The target was an AMP-binding protein from Pseudomonadota.

Target sequence: MLLPLSDVPRWYAERKPHGTIAIRHGQDTLTWDELEHGANRRARAFMAKGVKPGDFVAIGLPNGNAFFETSFAVWKCGATPTSLSWRGA

Starting nanobody, numbered sequentially along the chain: QVQLVETGGGLVQAGGSLRLSCAASGNIFSIDAMGWYRQAPGKQRELVAAINIGGNTKYADSVQGRFTISRDNAKNAVYLQMNSLTPEDTAVYFCNALILQIGPYPELYDYWGQGTQVTVSS

Predicted starting complex, target first:
């Protein structure tokens, strides 16, 4: 069975050495620990604003660390991140 | 390296049906959401339907009940069955997927196909 995407940051944060890089975009990096904590904080904010399990949530961010973290936050809500098509309009 | 390739577009009379297919290929670790968007001349691209890896779906109100999205996870493919077509469905239809890749570090990107034309004549 594949690891659920919502568990990925925690799984790696618990098993990789502290400070292991999860994502790099240019000079900006996030470790697995930073990604796990940031995604959890954002997921709680999303749930407080009404995101429910089963929702599809459009993300209007460019590719990069914020998009990556926000996507994991949406998965932690039990929701599904989708593209906002602003780039194709 | 990732490519999304759409097929199945064409010309059809009002009331007719078409089935669109899209497959993702390349360096793919995981895909959650796959979907179809469309863009008519002079309009913004809009969501038509989306489906996640678990099979949950979302439809635009204008296509609910007429279009059915499905996916084949083994092939990384998504399909759109379009029934009861009207001229208002005329557009370029784009396949979209959020794809997780593994390289020196994991990356998650928003990928788009090149589009397939659907034209519905009255």
């Amino acid at each position: 069975m594949l690891l659920p995407l919502s568990d990925v940051p925690r799984w790696y944060a618990e098993r990789k050495p502290h400070g292991t890089i999860a994502i790099r975009h240019g000079q900006d990096t996030l470790t697995w620990d930073e990604l796990e904590h940031g995604a959890n904080r954002r997921a709680r904010a999303f749930m407080a604003k009404g995101v429910k399990p089963g929702d599809f949530v459009a993300i209007g961010l460019p590719n990069g660390n914020a998009f990556f973290e926000t996507s994991f936050a949406v998965w932690k809500c039990g929701a599904t991140p989708t593209s906002l098509s602003w780039r194709g309009a | 390296q990732v490519q999304l390739v759409e097929t199945g577009g064409g010309l059809v009379q009002a009331g007719g049906s078409l089935r669109l297919s899209c497959a993702a290929s390349g360096n793919i670790f995981s895909i959650d959401a796959m979907g179809w968007y469309r863009q008519a001349p002079g309009k913004q691209r809009e969501l038509v339907a989306a489906i996640n890896i678990g099979g949950n779906t979302k439809y635009a109100d204008s296509v609910q009940g007429r279009f059915t999205i499905s996916r084949d996870n083994a092939k990384n493919a998504v399909y759109l069955q379009m029934n009861s077509l009207t001229p208002e469905d005329t557009a370029v239809y784009f396949c979209n997927a959020l794809i997780l890749q593994i390289g020196p570090y994991p990356e998650l990107y928003d990928y788009w196909g090149q589009g397939t034309q659907v034209t519905v004549s009255s």

All structures and binding outcomes described here were computed predictions rather than measurements.

## Mutant 1

The first mutation changed the binder's leucine 98 to phenylalanine in CDR3, where leucine lay against target Phe67, Pro81 and Thr82. In silico, affinity was on par with the starting design, which remained the reference. The ring added target Ser83, and binder Tyr105 met target Ile21, without evident benefit.

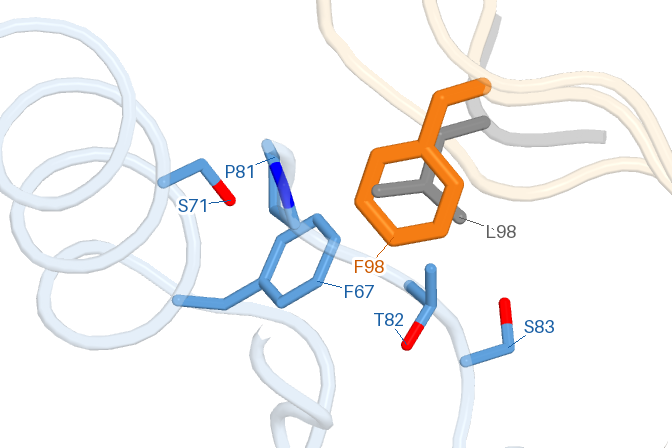
Leucine 98 (gray) to phenylalanine (orange), with target Phe67, Pro81, Thr82 and Ser83 (blue). Here and below, any dashes link polar atoms that lie close in one sampled model; the text goes by what most predictions agree on, which may be fewer bonds.

## Mutant 2

Mutating proline 106 to leucine replaced a CDR3 residue touching target Trp32. Engagement was predicted to be enhanced, and this mutant became the reference. Leu106 nestled among target Ile23, Trp32, Phe68 and Phe72 and formed a backbone-to-backbone hydrogen bond with Ala22, while binder Tyr105 gained target Ile21, Ala22 and Arg24. Leucine probably filled the hydrophobic patch better, and it supplied a backbone NH that proline lacks.

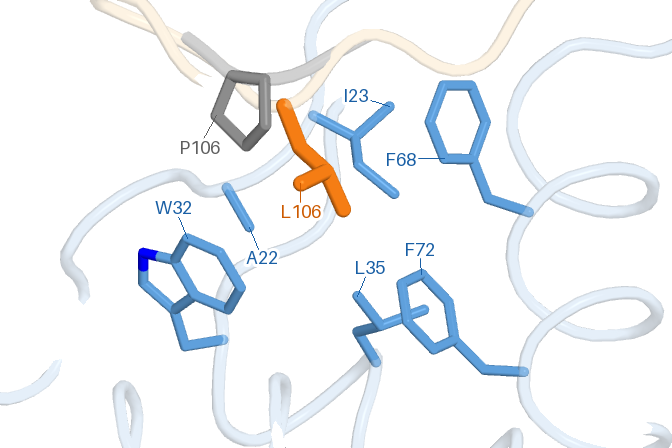
Proline 106 to leucine, with target Ala22, Ile23, Trp32, Phe68 and Phe72.

## Mutant 3

Asparagine 56 to glycine, in CDR2, accompanied leucine 98 to phenylalanine. Asn56 had touched target Phe56, and Leu98 target Phe67 and Pro81. Predicted binding was unaffected, and the reference stood. Phe98 kept leucine's partners and Gly56 nearly lost its own, a loss perhaps offset by new contacts, including a salt bridge from binder Asp110 to target Arg87.

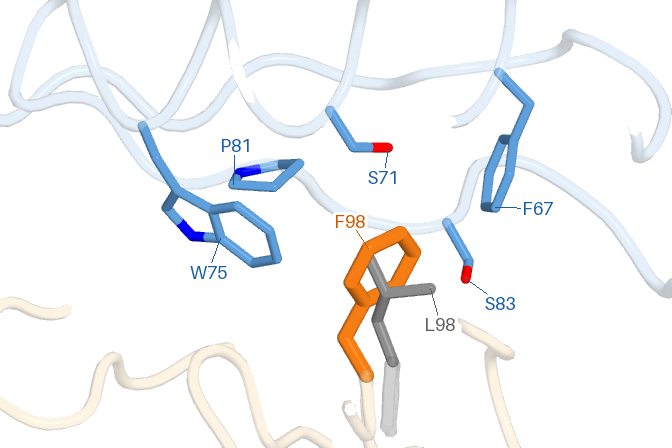
Leucine 98 to phenylalanine, with target Phe67 and Pro81.

## Mutant 4

Isoleucine 102 to serine altered a CDR3 residue resting on target Tyr12. Computed affinity declined relative to the reference. Serine made no lasting contact, and binder Leu106 lost target Ile23, suggesting that a nonpolar side chain here helped seat the loop.

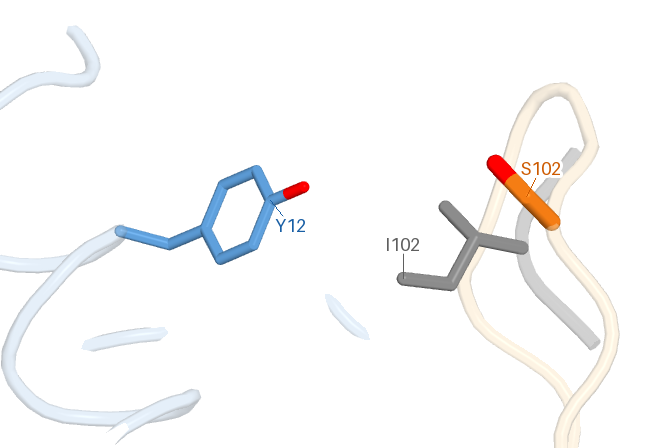
Isoleucine 102 to serine, with target Tyr12.

## Mutant 5

Glutamate 107 to methionine changed a CDR3 residue that only grazed target Phe68. Engagement was expected to be preserved, and the reference was retained. Methionine stayed equally peripheral, which probably explained why removing the charge mattered little.

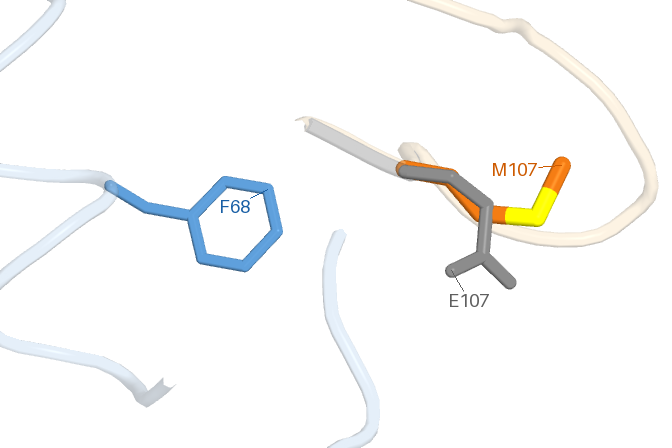
Glutamate 107 to methionine, with target Phe68.

## Mutant 6

Asparagine 52 to aspartate was paired with proline 104 to leucine. Asn52, in CDR2, had contacted target Phe56 and hydrogen-bonded to Thr80, while Pro104, in CDR3, skimmed target Ile21. Modelled binding suffered greatly, and no reliable complex emerged. A partly buried charge or a loosened loop could have been responsible.

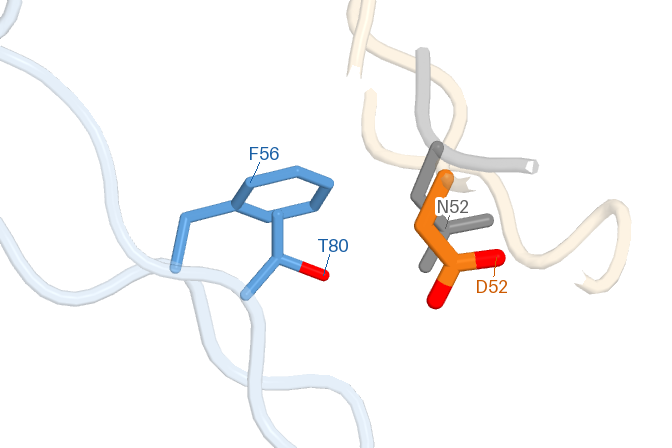
Asparagine 52 to aspartate, with target Phe56 and Thr80.

## Mutant 7

Asparagine 96 to arginine replaced a CDR3 residue hydrogen-bonded to target Ser83. In silico, affinity fell below that of the reference. Arginine lay against target Thr82 instead, probably too long to reproduce the bond.

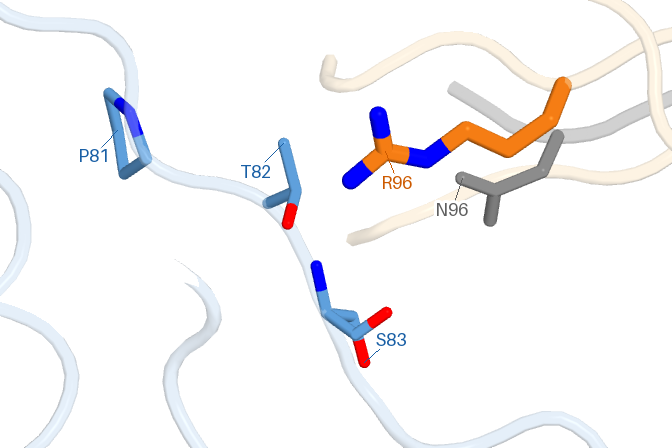
Asparagine 96 to arginine, with target Thr82 and Ser83.

## Mutant 8

Tyrosine 105 to glutamate and aspartate 110 to glutamate both lay in CDR3. Tyr105 had covered target Ile21, Ala22 and Arg24, hydrogen-bonding to the last, and Asp110 had bonded to target Ser83. With both mutations, engagement was predicted to be impaired. Glu105 formed a salt bridge with target Arg24 but left Ile21; Glu110 kept its bond to target Ser83, whereas binder Asn96 lost its own. The new charge pair apparently did not repay these losses.

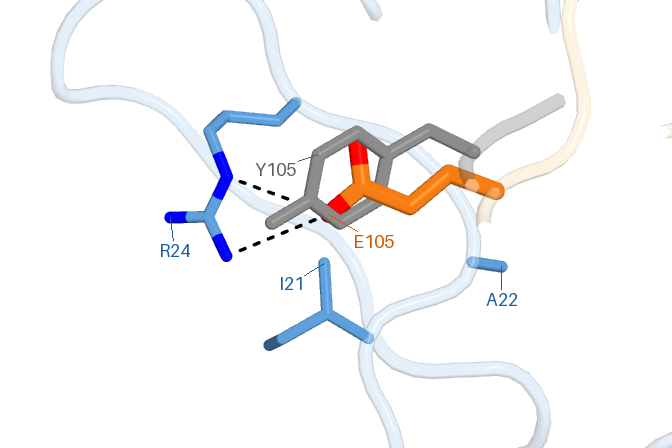
Tyrosine 105 to glutamate, with target Ile21, Ala22 and Arg24.

## Mutant 9

Leucine 100 to arginine affected a CDR3 residue in light contact with target Leu5 and Phe72. Predicted binding suffered severely. The binder could not be placed with confidence, plausibly because these hydrophobic surroundings accommodated a charge poorly.

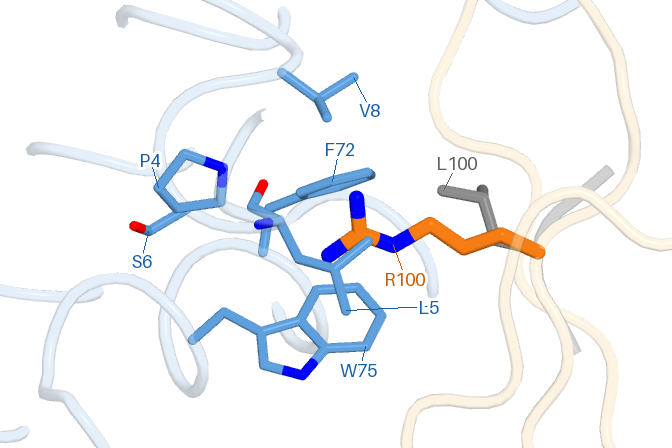
Leucine 100 to arginine, overlaid on the reference pose, with target Leu5, Phe72 and Trp75.

## Mutant 10

Aspartate 32 to tyrosine, in CDR1, was combined with isoleucine 51 to proline, in CDR2. Asp32 had hydrogen-bonded to target Trp75, while Ile51 scarcely reached target Phe56. Computed affinity dropped far below that of the reference, with no dependable arrangement of the chains. Tyrosine may have crowded the interface, or proline may have distorted its strand.

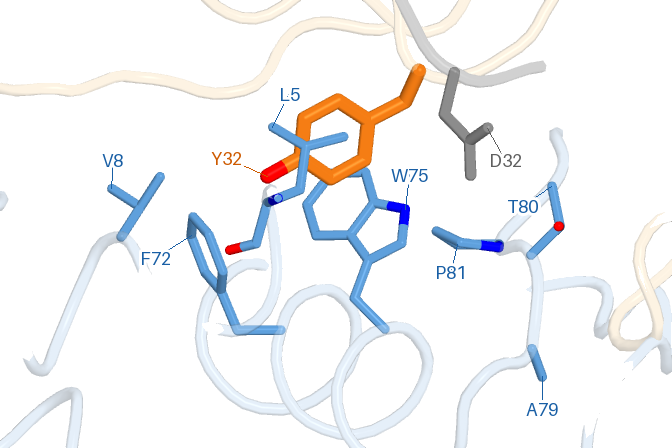
Aspartate 32 to tyrosine, overlaid on the reference pose, with target Trp75 and Thr80.

## Mutant 11

Aspartate 32 to asparagine, made alone, changed the same partner of target Trp75. Engagement was expected to weaken. Asn32 touched target Leu5 and Trp75 but made no hydrogen bond. Since the size hardly changed, the carboxylate seemed the better acceptor for the indole NH.

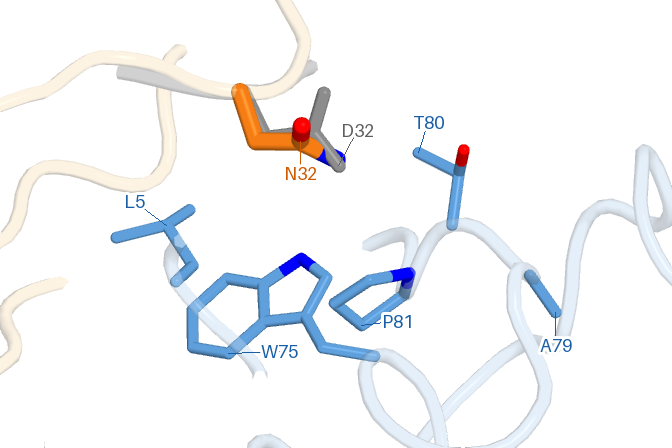
Aspartate 32 to asparagine, with target Leu5 and Trp75.

## Mutant 12

Aspartate 32 to proline and tyrosine 105 to glutamate replaced the hydrogen-bonding partners of target Trp75 and Arg24, respectively. Modelled binding suffered heavily, and no trustworthy complex was obtained. Disturbing two anchoring points together was a likely cause.

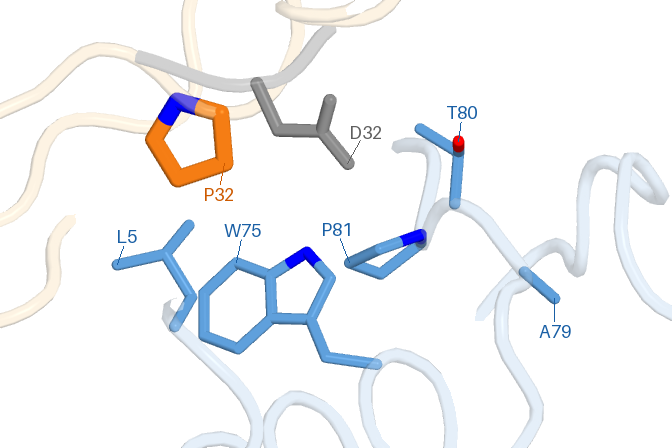
Aspartate 32 to proline, with target Trp75 and Thr80.

## Mutant 13

Serine 30 to glutamate, in CDR1, came with isoleucine 102 to valine. Ser30 had brushed target Leu5, and Ile102 had rested on target Tyr12. In silico, affinity matched that of the reference, which was kept. Glu30 drew closer to target Leu5 while the shorter Val102 withdrew from target Tyr12, so small effects may have cancelled.

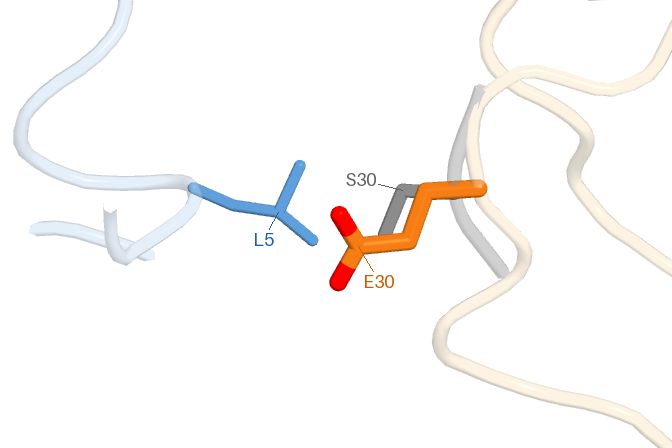
Serine 30 to glutamate, with target Leu5.

## Mutant 14

Alanine 50 to glycine, in CDR2, was joined by tyrosine 109 to histidine, in CDR3. Ala50 had contacted target Phe56, whereas Tyr109 had no stable partner. Engagement was predicted to be enhanced, making this the new reference. Gly50 and His109 only grazed target Trp86 and Asn63, respectively. Elsewhere, binder Asp32 gained target Thr80, binder Ala33 met target Trp86, and binder Tyr37 hydrogen-bonded to target Ser85, although binder Asn96 and Asp110 lost their bonds to target Ser83. The interface appeared to have resettled, an effect attributable to neither mutation individually.

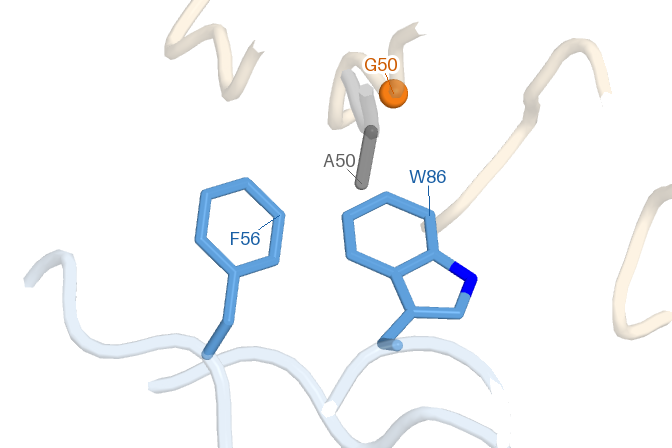
Alanine 50 to glycine, with target Phe56 and Trp86.

## Mutant 15

Serine 30 to glycine was paired with lysine 58 to arginine, in CDR2. Ser30 now lay against target Leu5, and Lys58 touched target Trp86 and Ala89, bonding to the former's backbone. Predicted binding improved greatly, and both mutations entered the reference. Arg58 lay on target Phe56, and Gly30 largely released target Leu5. Binder Phe29 gained target Leu3 and Leu5, and the backbone of binder Leu108 bonded to target Asn63. Arginine's liking for aromatic rings and glycine's flexibility could each have contributed.

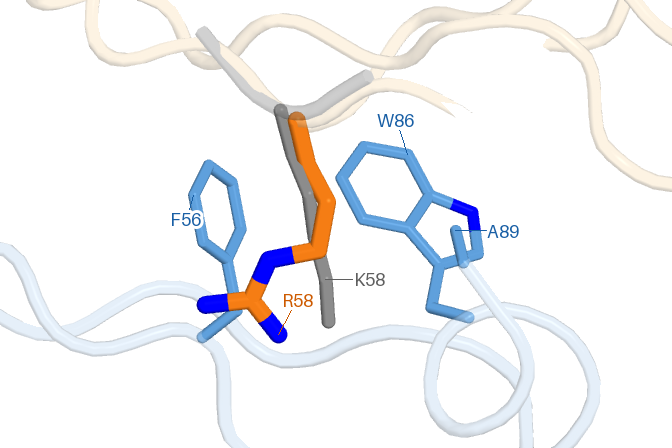
Lysine 58 to arginine, with target Phe56, Trp86 and Ala89.

## Mutant 16

Tyrosine 59 to aspartate, in CDR2, accompanied leucine 100 to aspartate. Tyr59 had hardly touched target Ala89, while Leu100 sat against target Phe72. Computed affinity declined sharply, leaving no credible binding geometry. This resembled the result with arginine at position 100, again suggesting intolerance of charge, although Asp59 may have shared responsibility.

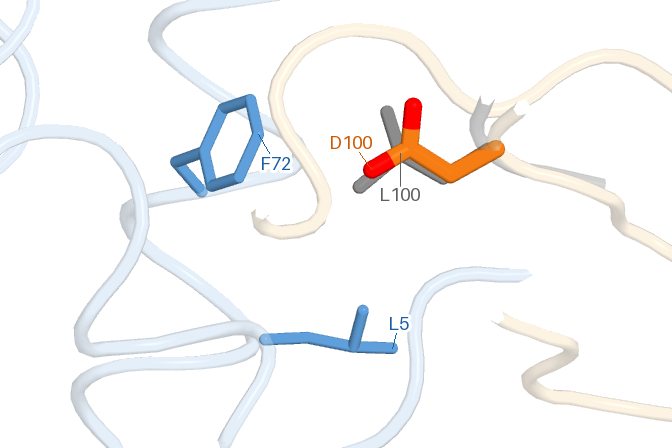
Leucine 100 to aspartate, overlaid on the reference pose, with target Leu5 and Phe72.

## Mutant 17

Aspartate 32 to tyrosine was combined with tyrosine 105 to glutamate. Asp32 now hydrogen-bonded to target Trp75 and Thr80, and Tyr105 still covered target Ile21, Ala22 and Arg24. Engagement was expected to be severely impaired. No reliable structure resulted, perhaps because the aspartate's bonds and the tyrosine's packing were removed together.

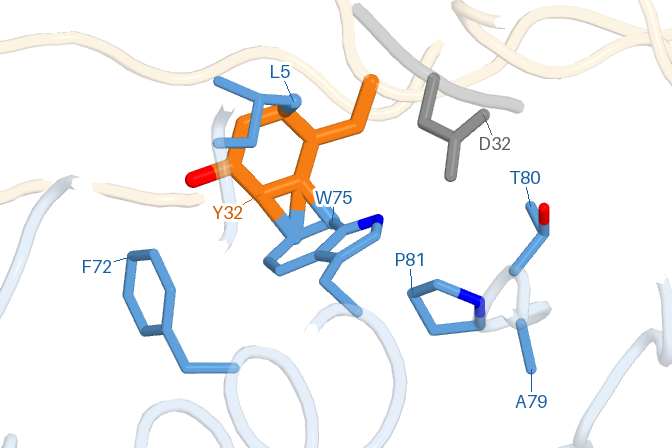
Aspartate 32 to tyrosine, with target Trp75 and Thr80.

## Mutant 18

Phenylalanine 29 to tyrosine and alanine 33 to arginine both altered CDR1. Phe29 had contacted target Leu3, Leu5 and Val8, and Ala33 target Trp86. Modelled binding suffered greatly. Tyr29 and Arg33 hydrogen-bonded to the target backbone at Leu3 and Pro81, respectively, but binder Asn56 lost target Phe56 and binder Leu108 its bond to target Asn63. The contacts alone did not explain so large a decline; burying arginine's charge may have been costly.

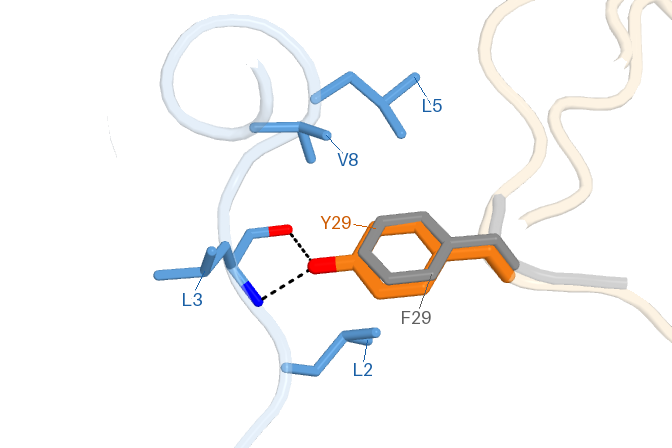
Phenylalanine 29 to tyrosine, with target Leu2, Leu3, Leu5 and Val8.

## The resulting design

Mutant 15 was the best overall, with predicted binding far above that of the starting design. It carried serine 30 to glycine, alanine 50 to glycine, lysine 58 to arginine, proline 106 to leucine and tyrosine 109 to histidine.

Final sequence: QVQLVETGGGLVQAGGSLRLSCAASGNIFGIDAMGWYRQAPGKQRELVAGINIGGNTRYADSVQGRFTISRDNAKNAVYLQMNSLTPEDTAVYFCNALILQIGPYLELHDYWGQGTQVTVSS

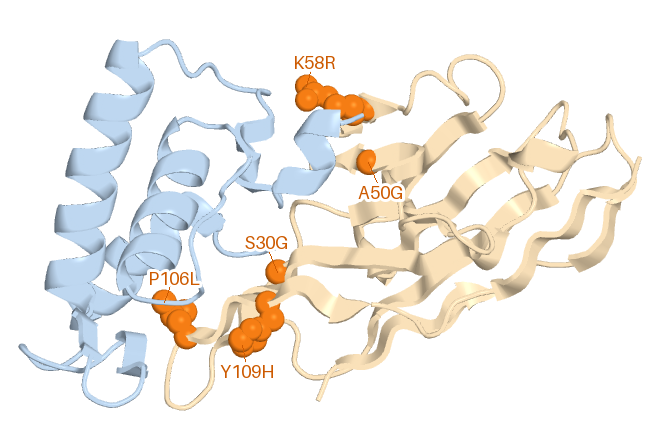
The final complex, with the target pale blue, the binder pale orange and side chains differing from the start as orange spheres.

The predictions favored a largely hydrophobic CDR3 over the target's aromatic residues. Binder Leu106, the only improvement isolated by a single mutation, combined a backbone hydrogen bond with packing against target Trp32, Phe68 and Phe72. Around it, the preferred binder kept nonpolar side chains at 98, 100, 102 and 108, and tyrosine at 105 beside target Arg24.

Elsewhere, the predictions favored aspartate at binder position 32 for bonding to target Trp75 and Thr80. The best design also set binder Phe29 against the target's N-terminal leucines, and binder Asn52 and Arg58 against target Phe56. Gly30 with Arg58, and Gly50 with His109, were supported only as pairs.

The changes to avoid in the binder, according to these predictions, were charge at 100, replacement of Asp32, serine at 102 and arginine at 96. Glutamate at 105, aspartate at 52 and arginine at 33 were also suspect, although tested only in combination. New salt bridges and hydrogen bonds did not ensure better predicted binding when existing contacts were lost alongside them.